# Designing a minibinder against a bacterial PIN domain protein

The target, a bacterial PIN domain-containing protein: MTEHIFVDTSALIALGNKRDAFHFQAIGINDKLSRSNITFVTTSAILLEFGNAFSTVTLKPFAIKLIDAIRQSKKWTSILVDENIISRSFELYRQMMDKEWGLVDCASIHVAKNMGIKDIFSTDHHFEQAGFQILLKRPA

The starting design, an 80-residue minibinder: NEEEEDEAEIKRDVKFYLDVYERQVKSNGRKVDPKDEEKFKKLLEKALKEILKTDDDEVVFAEGGFAFFILFFALPPLSQ

Structure prediction before any mutation:
């Protein structure tokens, strides 16, 4: 089984925004991972979230190019968020009344757990709360 | 002075991105073509200079995203 690394919106933002606090760390991690025998995993919900957030005239050309590249790449897999995943995600969302996990986060957590993924290319501490290792951490 | 600090920052960042570019090209079984590398370097320098001129994160994405795109997905051509 090929090793999988889950990628969320925060990693995509870190890669594209030179002023992001995690930018250079994210570039380095992507450089290392893309040169190894791994597959990047995201979801259709993450792609919709990113595309929707990057819809200004200035940002849309970048969003189109990024989403096209992910959909065409053999190094990436985008998991379709179907009715079963929505149902499982909403169950998790309902259970975690004391957490600020969004429904997209719940879908990401479910997909990552179902695939046996341990490492999340993300800055989002919600994944740590869910028992994952996030790859983008503040240095010492 | 600010002009010397900006030039030093750009030079440092360009070196960082070019090192990544070279590793990516080699990892795909290719040799670095000096003409392609020079094109990428010029895109980087232009983007980094524009980024230093602005406080707007949308402009930072717009200038940097296309130039850094090759690094994210190891895409072979620079042309569309």

The site was mostly helical, with a loop carrying the target's Asn17, Lys18 and Arg19. The binder's first helix lay along the target's His23, Phe24, Ile27, Asp31 and Arg35, while its second helix met the loop. Its phenylalanine-rich third helix covered a largely hydrophobic surface that included the target's Phe54, Leu59, Phe62 and Leu66.

All structures and binding effects described here were computed, and none was measured. In each round, a script made substitutions in the best design so far, called the parent, and the variant was compared with it.

Round 1. D56M and F69M together gave a predicted loss. The binder's Phe69 had rested against the target's Lys65 and Leu66, whereas methionine touched Phe62 and Lys65. Binder position 56 only grazed the target's Arg19 either way. The binder also shifted, and its Glu58 lost a hydrogen bond to the target's Thr56, so the cost may have been spread across the interface.

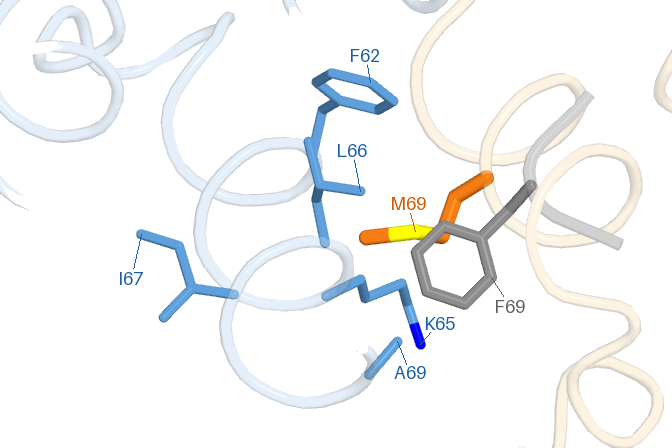
F69M near the target's Phe62, Lys65 and Leu66, with the old side chain in gray, the new one in orange and target residues in blue. Dashes in these pictures mark polar contacts in a single prediction; the text follows the consensus of the predictions, so the two can differ.

Round 2. R23A with F73M was predicted to destabilize the complex severely. The binder's Arg23 had formed a salt bridge with the target's Asp31, which alanine could not make. Its Phe73 had sat against the target's Leu66, Ala69, Ile70 and Trp76, where methionine found no lasting contact. Losing either the charge pair or the hydrophobic anchor could have been costly.

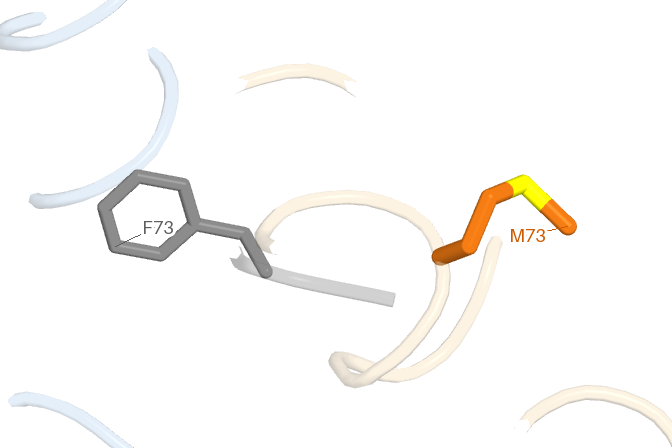
F73M, with the old binder laid onto the new pose and no target residue close enough to draw.

Round 3. The pairing of I51L and F69A was predicted to be harmful. Leucine at binder position 51 preserved both the packing against the target's Lys18 and the backbone hydrogen bond to Arg19. Alanine at 69 gave up the target's Lys65 and Leu66 and touched only Phe62. That made the missing ring the likelier cause, although the binder's Asp13 also came away from the target's Phe24.

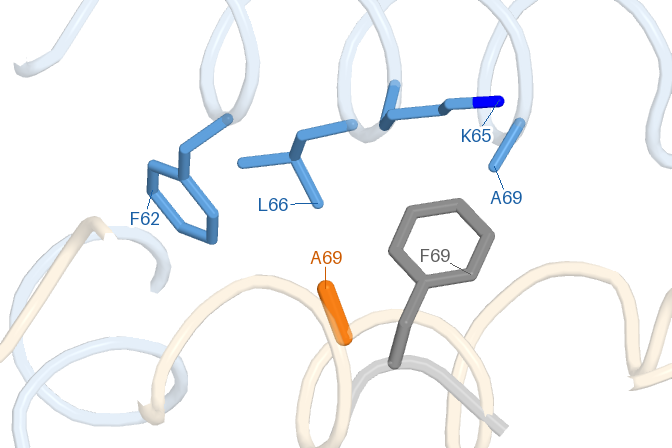
F69A beside the target's Phe62, Lys65 and Leu66.

Round 4. D56I and E58P produced a large predicted loss. The binder's Glu58 had hydrogen-bonded to the target's Thr56 and leaned on Leu59, but neither new residue held on to the target. The pose moved, taking the binder's Phe61 off the target's Gly16 and Phe62. Proline has no polar side chain and restricts the backbone, which may have disturbed the start of the third helix.

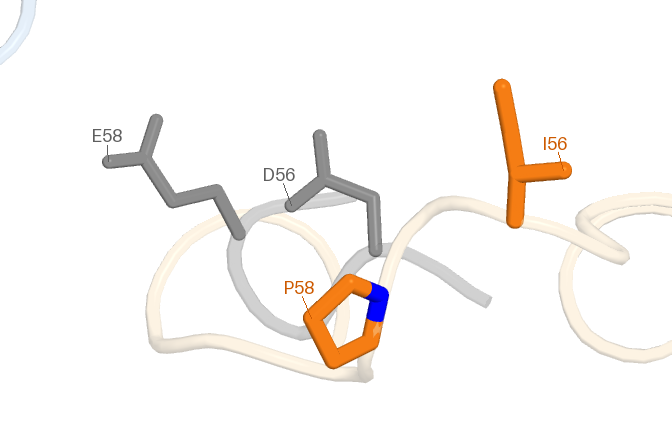
E58P and D56I, with the old binder laid onto the new pose and no target residue near enough to show.

Round 5. Combining Y17I with L48H was predicted to be very harmful, and no reliable binding pose emerged. In the parent, the binder's Tyr17 hydrogen-bonded to the target's His23 and packed against Phe24, while its Leu48 lay against the target's Lys18. Isoleucine lacks tyrosine's ring and hydroxyl, and histidine is more polar than leucine. Without a pose, the damage could not be located.

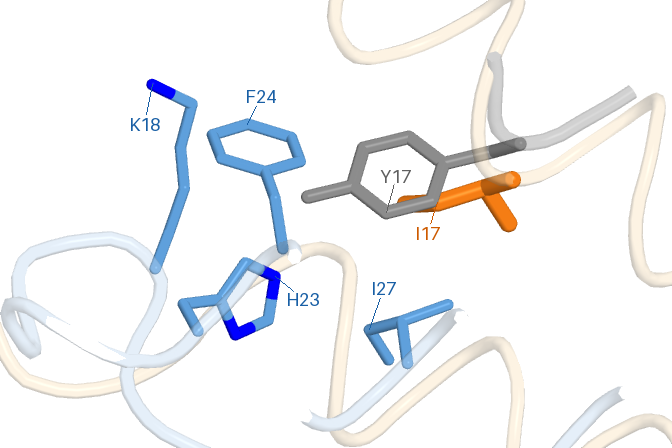
Y17I near the target's His23 and Phe24, with the variant laid onto the parent's pose.

Round 6. V20R and S27M led to a predicted loss. Arginine at binder position 20 added a salt bridge to the target's Asp31, which valine had simply packed against, and methionine at 27 traded the target's Arg35 for Ser34. Meanwhile, the binder's Asp13 and Tyr17 lost their packing on the target's Phe24. The bulkier side chains may have unsettled the first helix by more than a new charge pair could repay.

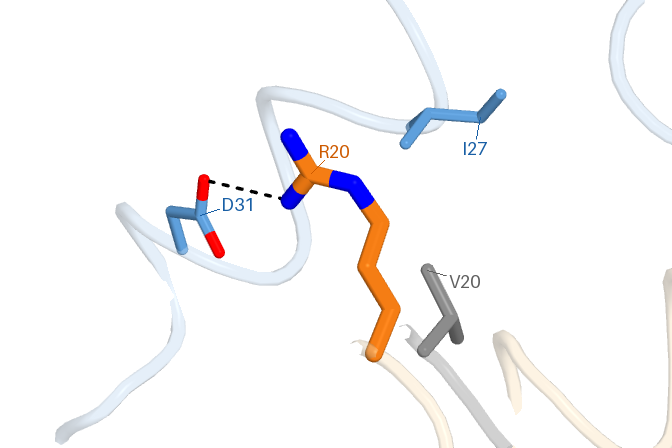
V20R alongside the target's Ile27 and Asp31.

Round 7. With R23Y and E58K, the predicted loss was large, and the binder could not be placed with confidence. Tyrosine could not replace the charge that the binder's Arg23 offered the target's Asp31. Lysine reversed the charge at binder position 58, where glutamate had bonded to the target's Thr56. Polar anchors on separate helices were thus changed at once, and either could have mattered.

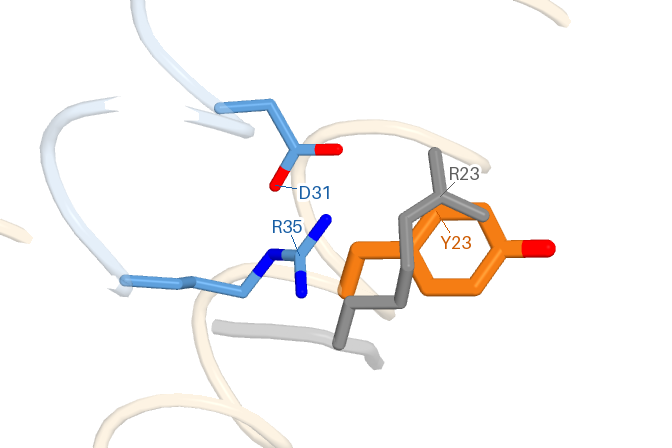
R23Y by the target's Asp31 and Arg35, with the variant laid onto the parent's pose.

Round 8. D55M plus E58M was predicted to destabilize the complex. Binder position 55 stayed at the fringe of the target's Arg19. Methionine at 58 kept contact with the target's Leu59 but lost both the packing and the hydrogen bond at Thr56. Along with the proline and lysine variants, this suggested that glutamate's polar tip was useful here, though it was never replaced alone.

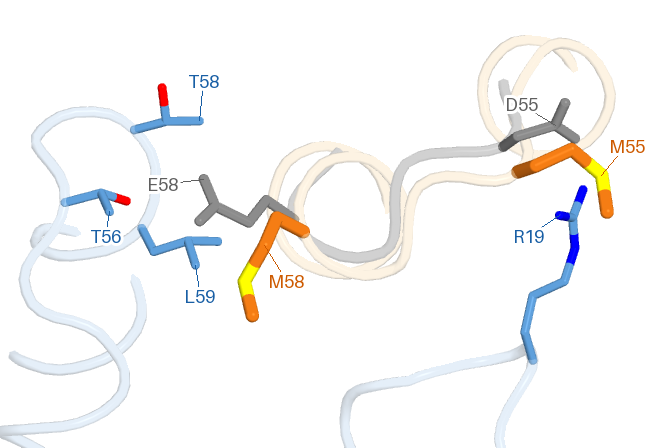
E58M and D55M with the target's Arg19, Thr56, Thr58 and Leu59.

Round 9. L52F and F61M came out as a predicted loss. Binder position 52 hardly reached the target before or after. The binder's Phe61, however, had filled a pocket lined by the target's Ile13, Gly16, Asn17, Phe54, Leu59 and Phe62, and methionine no longer reached Ile13 or Leu59. A slim, flexible chain probably filled that space less well than a broad ring.

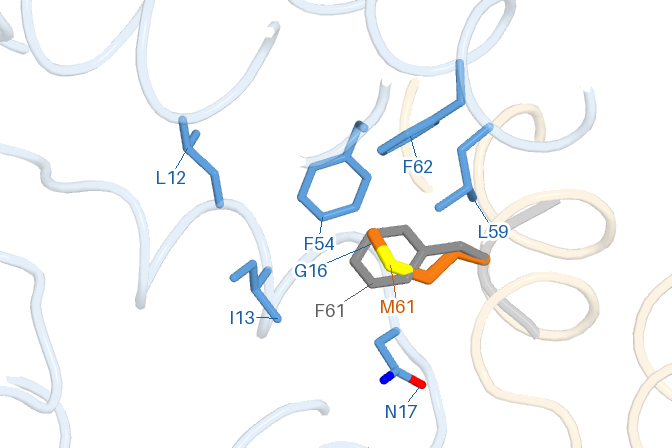
F61M among the target's Ile13, Gly16, Asn17, Phe54, Leu59 and Phe62.

Round 10. F16Y and T54E were predicted to destabilize the complex strongly. Tyrosine at binder position 16 still packed against the target's Phe24 and Ile27, and glutamate at 54 kept the backbone hydrogen bond to the target's Arg19. The binder's Asp13 slipped off the target's Phe24, but so small a change in contacts did not explain so large an effect.

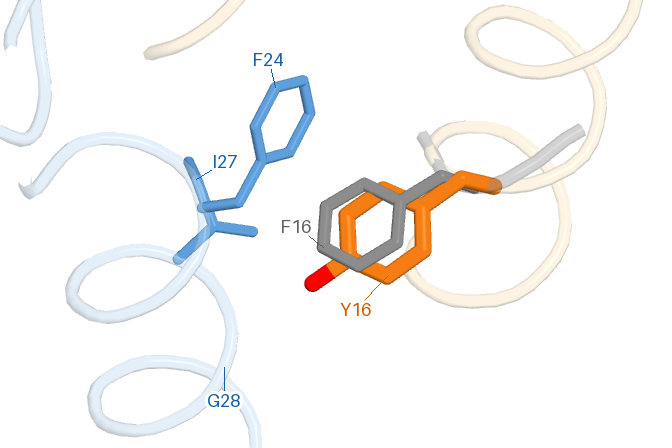
F16Y next to the target's Phe24, Ile27 and Gly28.

Round 11. A62K and P77I brought a predicted gain, and the variant became the parent. Lysine at binder position 62 packed against the target's Thr58, which alanine had only brushed, while position 77 had no stable target contact in either form. The third helix also rearranged its contacts: Phe68 exchanged the target's His23 for Leu15 and Leu66, Phe72 reached the target's Asp31, and Phe66 and Phe69 lost some packing. Lysine's longer reach may have helped, but an indirect effect of removing the proline was also possible.

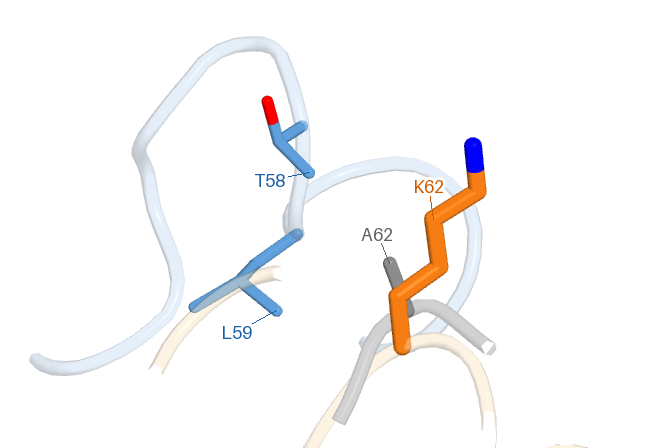
A62K beside the target's Thr58 and Leu59.

Round 12. Y17I and Q24Y were predicted to be highly harmful, leaving no trustworthy pose. The binder's Gln24 had hydrogen-bonded to the target's Ser34 and to Asp31, including its backbone. A bulky tyrosine was unlikely to reproduce that compact amide's geometry. The binder's Tyr17 was removed too, so its loss alone might have accounted for the result.

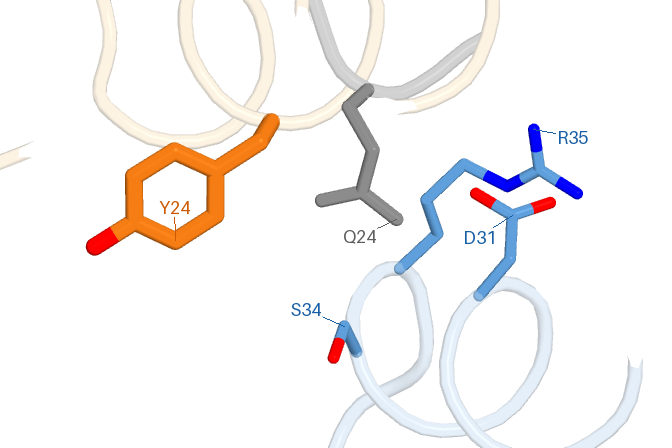
Q24Y with the target's Asp31, Ser34 and Arg35.

Round 13. Y17K together with F68S caused a large predicted loss, again without a dependable pose. The binder's Phe68 had nestled against the target's Leu15, Phe62 and Leu66, a greasy patch poorly suited to a small, polar serine. Lysine at 17 removed the ring that had met the target's Phe24. Every variant lacking the binder's Tyr17 had lost its pose, which pointed to an important residue, though each carried another substitution.

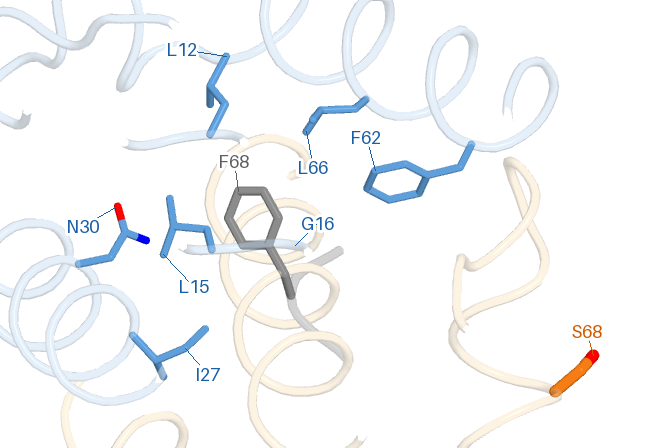
F68S near the target's Leu15, Phe62 and Leu66, with the variant laid onto the parent's pose.

Round 14. For V20A and F72V, the prediction was a large loss. Alanine at binder position 20 scarcely reached the target's Asp31. The binder's Phe72 had spanned the target's Ile27, Asn30 and Asp31, whereas valine touched Leu15 and Asn30. A backbone hydrogen bond between the binder's Gly65 and the target's Gly16 also disappeared. Shrinking both side chains probably left the area around the target's Asp31 underfilled.

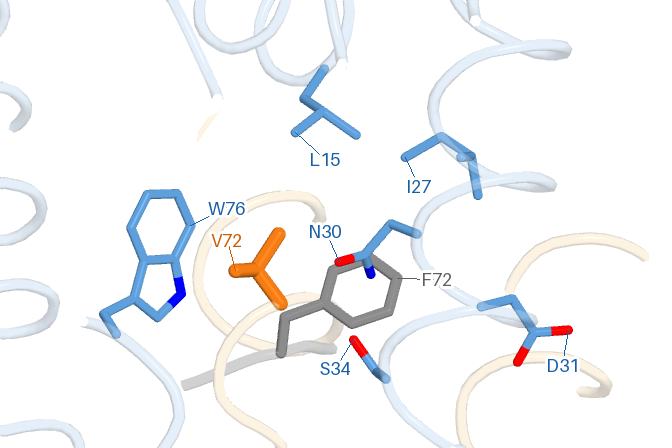
F72V among the target's Leu15, Ile27, Asn30 and Asp31.

Round 15. S27A and G64T were predicted to stabilize the complex, and both were carried into a new parent. Alanine at binder position 27 touched the target's Arg35 just as serine had. Glycine at 64 had barely met the target, but threonine packed against its Gly16, Asn17 and Lys18 and hydrogen-bonded to the Lys18 backbone. The binder's Asp57 also gained a salt bridge with the target's Arg19, and its Asp13 packed onto the target's Lys18. Threonine seemed the likelier contributor, though alanine may have steadied the first helix.

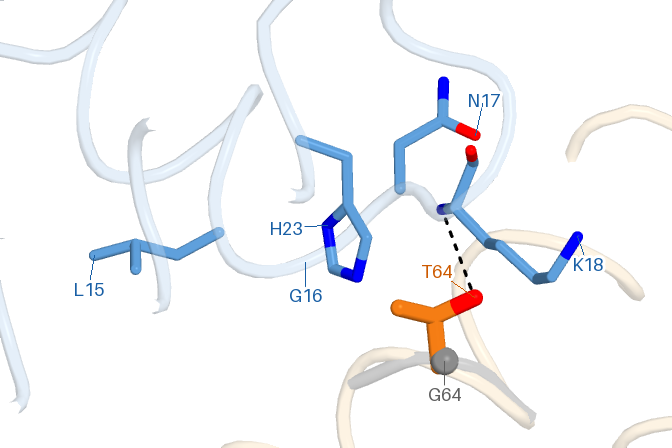
G64T against the target's Gly16, Asn17 and Lys18.

Round 16. T54S with T64M was predicted to be harmful. Serine at binder position 54 retained the backbone hydrogen bond to the target's Arg19. Methionine at 64 only skimmed the target's Gly16 and Lys18, and the hydrogen bond there was gone. Since glycine had also made little contact, this spot appeared to suit a short side chain with a hydroxyl.

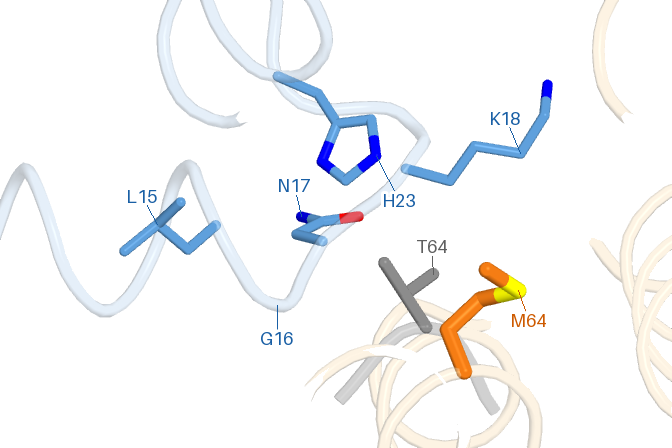
T64M by the target's Gly16, Asn17 and Lys18.

Round 17. I51V and G65P resulted in a steep predicted loss. Valine at binder position 51 kept its backbone hydrogen bond but packed on the target's Arg19 instead of Lys18. Proline at 65 gained contact with the target's Phe62, yet it lacks a backbone NH and may have distorted the third helix. The binder's Asp57 lost its salt bridge to the target's Arg19, and its Phe61 withdrew from the target's Ile13.

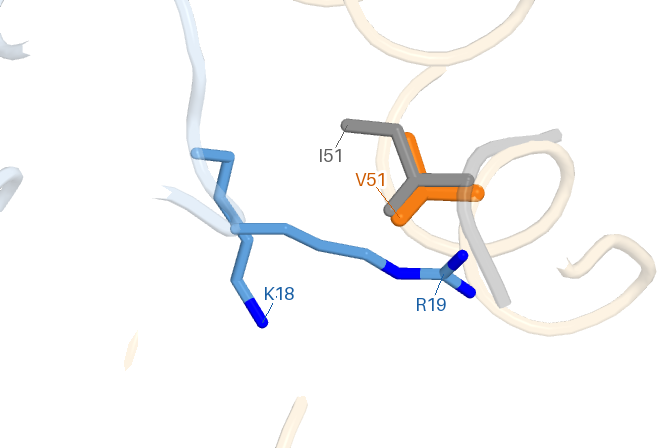
I51V near the target's Lys18 and Arg19.

Round 18. L48Y and F61H were predicted to destabilize the complex. Tyrosine at binder position 48 packed against the target's Lys18, as leucine had. Histidine at 61 made new hydrogen bonds to the target's Asn17 and the Gly16 backbone, but lost its packing on Ile13 and Gly16. As with methionine, the pocket seemed less well filled, and the polar bonds apparently did not compensate.

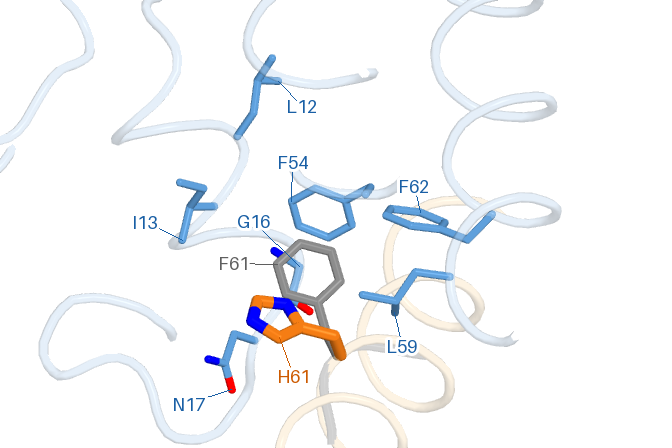
F61H among the target's Ile13, Gly16, Asn17, Phe54 and Leu59.

The best design overall came from round 15 and carried S27A, A62K, G64T and P77I. It had a confidently modelled interface and a large predicted gain over the start.

Its sequence: NEEEEDEAEIKRDVKFYLDVYERQVKANGRKVDPKDEEKFKKLLEKALKEILKTDDDEVVFKETGFAFFILFFALPILSQ

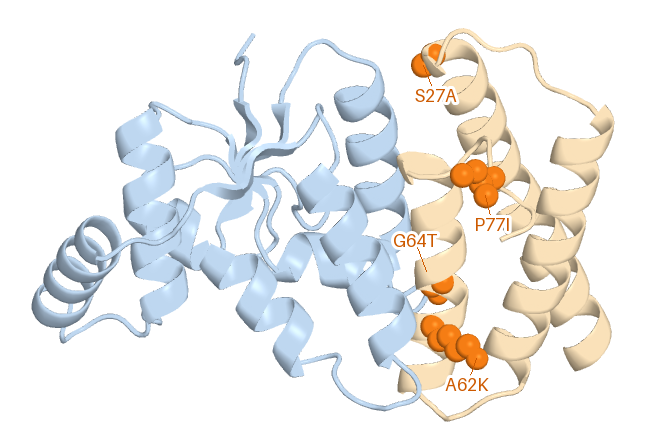
The final complex, with the target in pale blue, the binder in pale orange and the side chains that differ from the start as orange spheres.

Because substitutions came in pairs, what this target wants from a binder remains an inference. On the third helix, the predictions favored phenylalanines: Phe61 in the pocket by the target's Ile13, Phe54 and Leu59, and Phe68, Phe69, Phe72 and Phe73 across the surface formed by its Leu15, Ile27, Lys65, Leu66 and Trp76. They also favored a short hydroxyl-bearing residue at binder position 64 for the target's Lys18 backbone, glutamate at 58 for its Thr56, and a longer side chain such as lysine at 62 for its Thr58.

On the binder's first helix, they favored keeping Phe16 and Tyr17 against the target's Phe24, with the tyrosine bonded to His23. Facing the target's Asp31 to Arg35, they favored the binder's Val20, Arg23 and Gln24, with a small residue at 27. Acidic binder residues at 9, 13 and 57 complemented the target's Lys18 and Arg19, although none was varied. The predictions argued against shrinking the aromatic anchors, putting proline in the third helix, or giving up close packing for an extra salt bridge or hydrogen bond.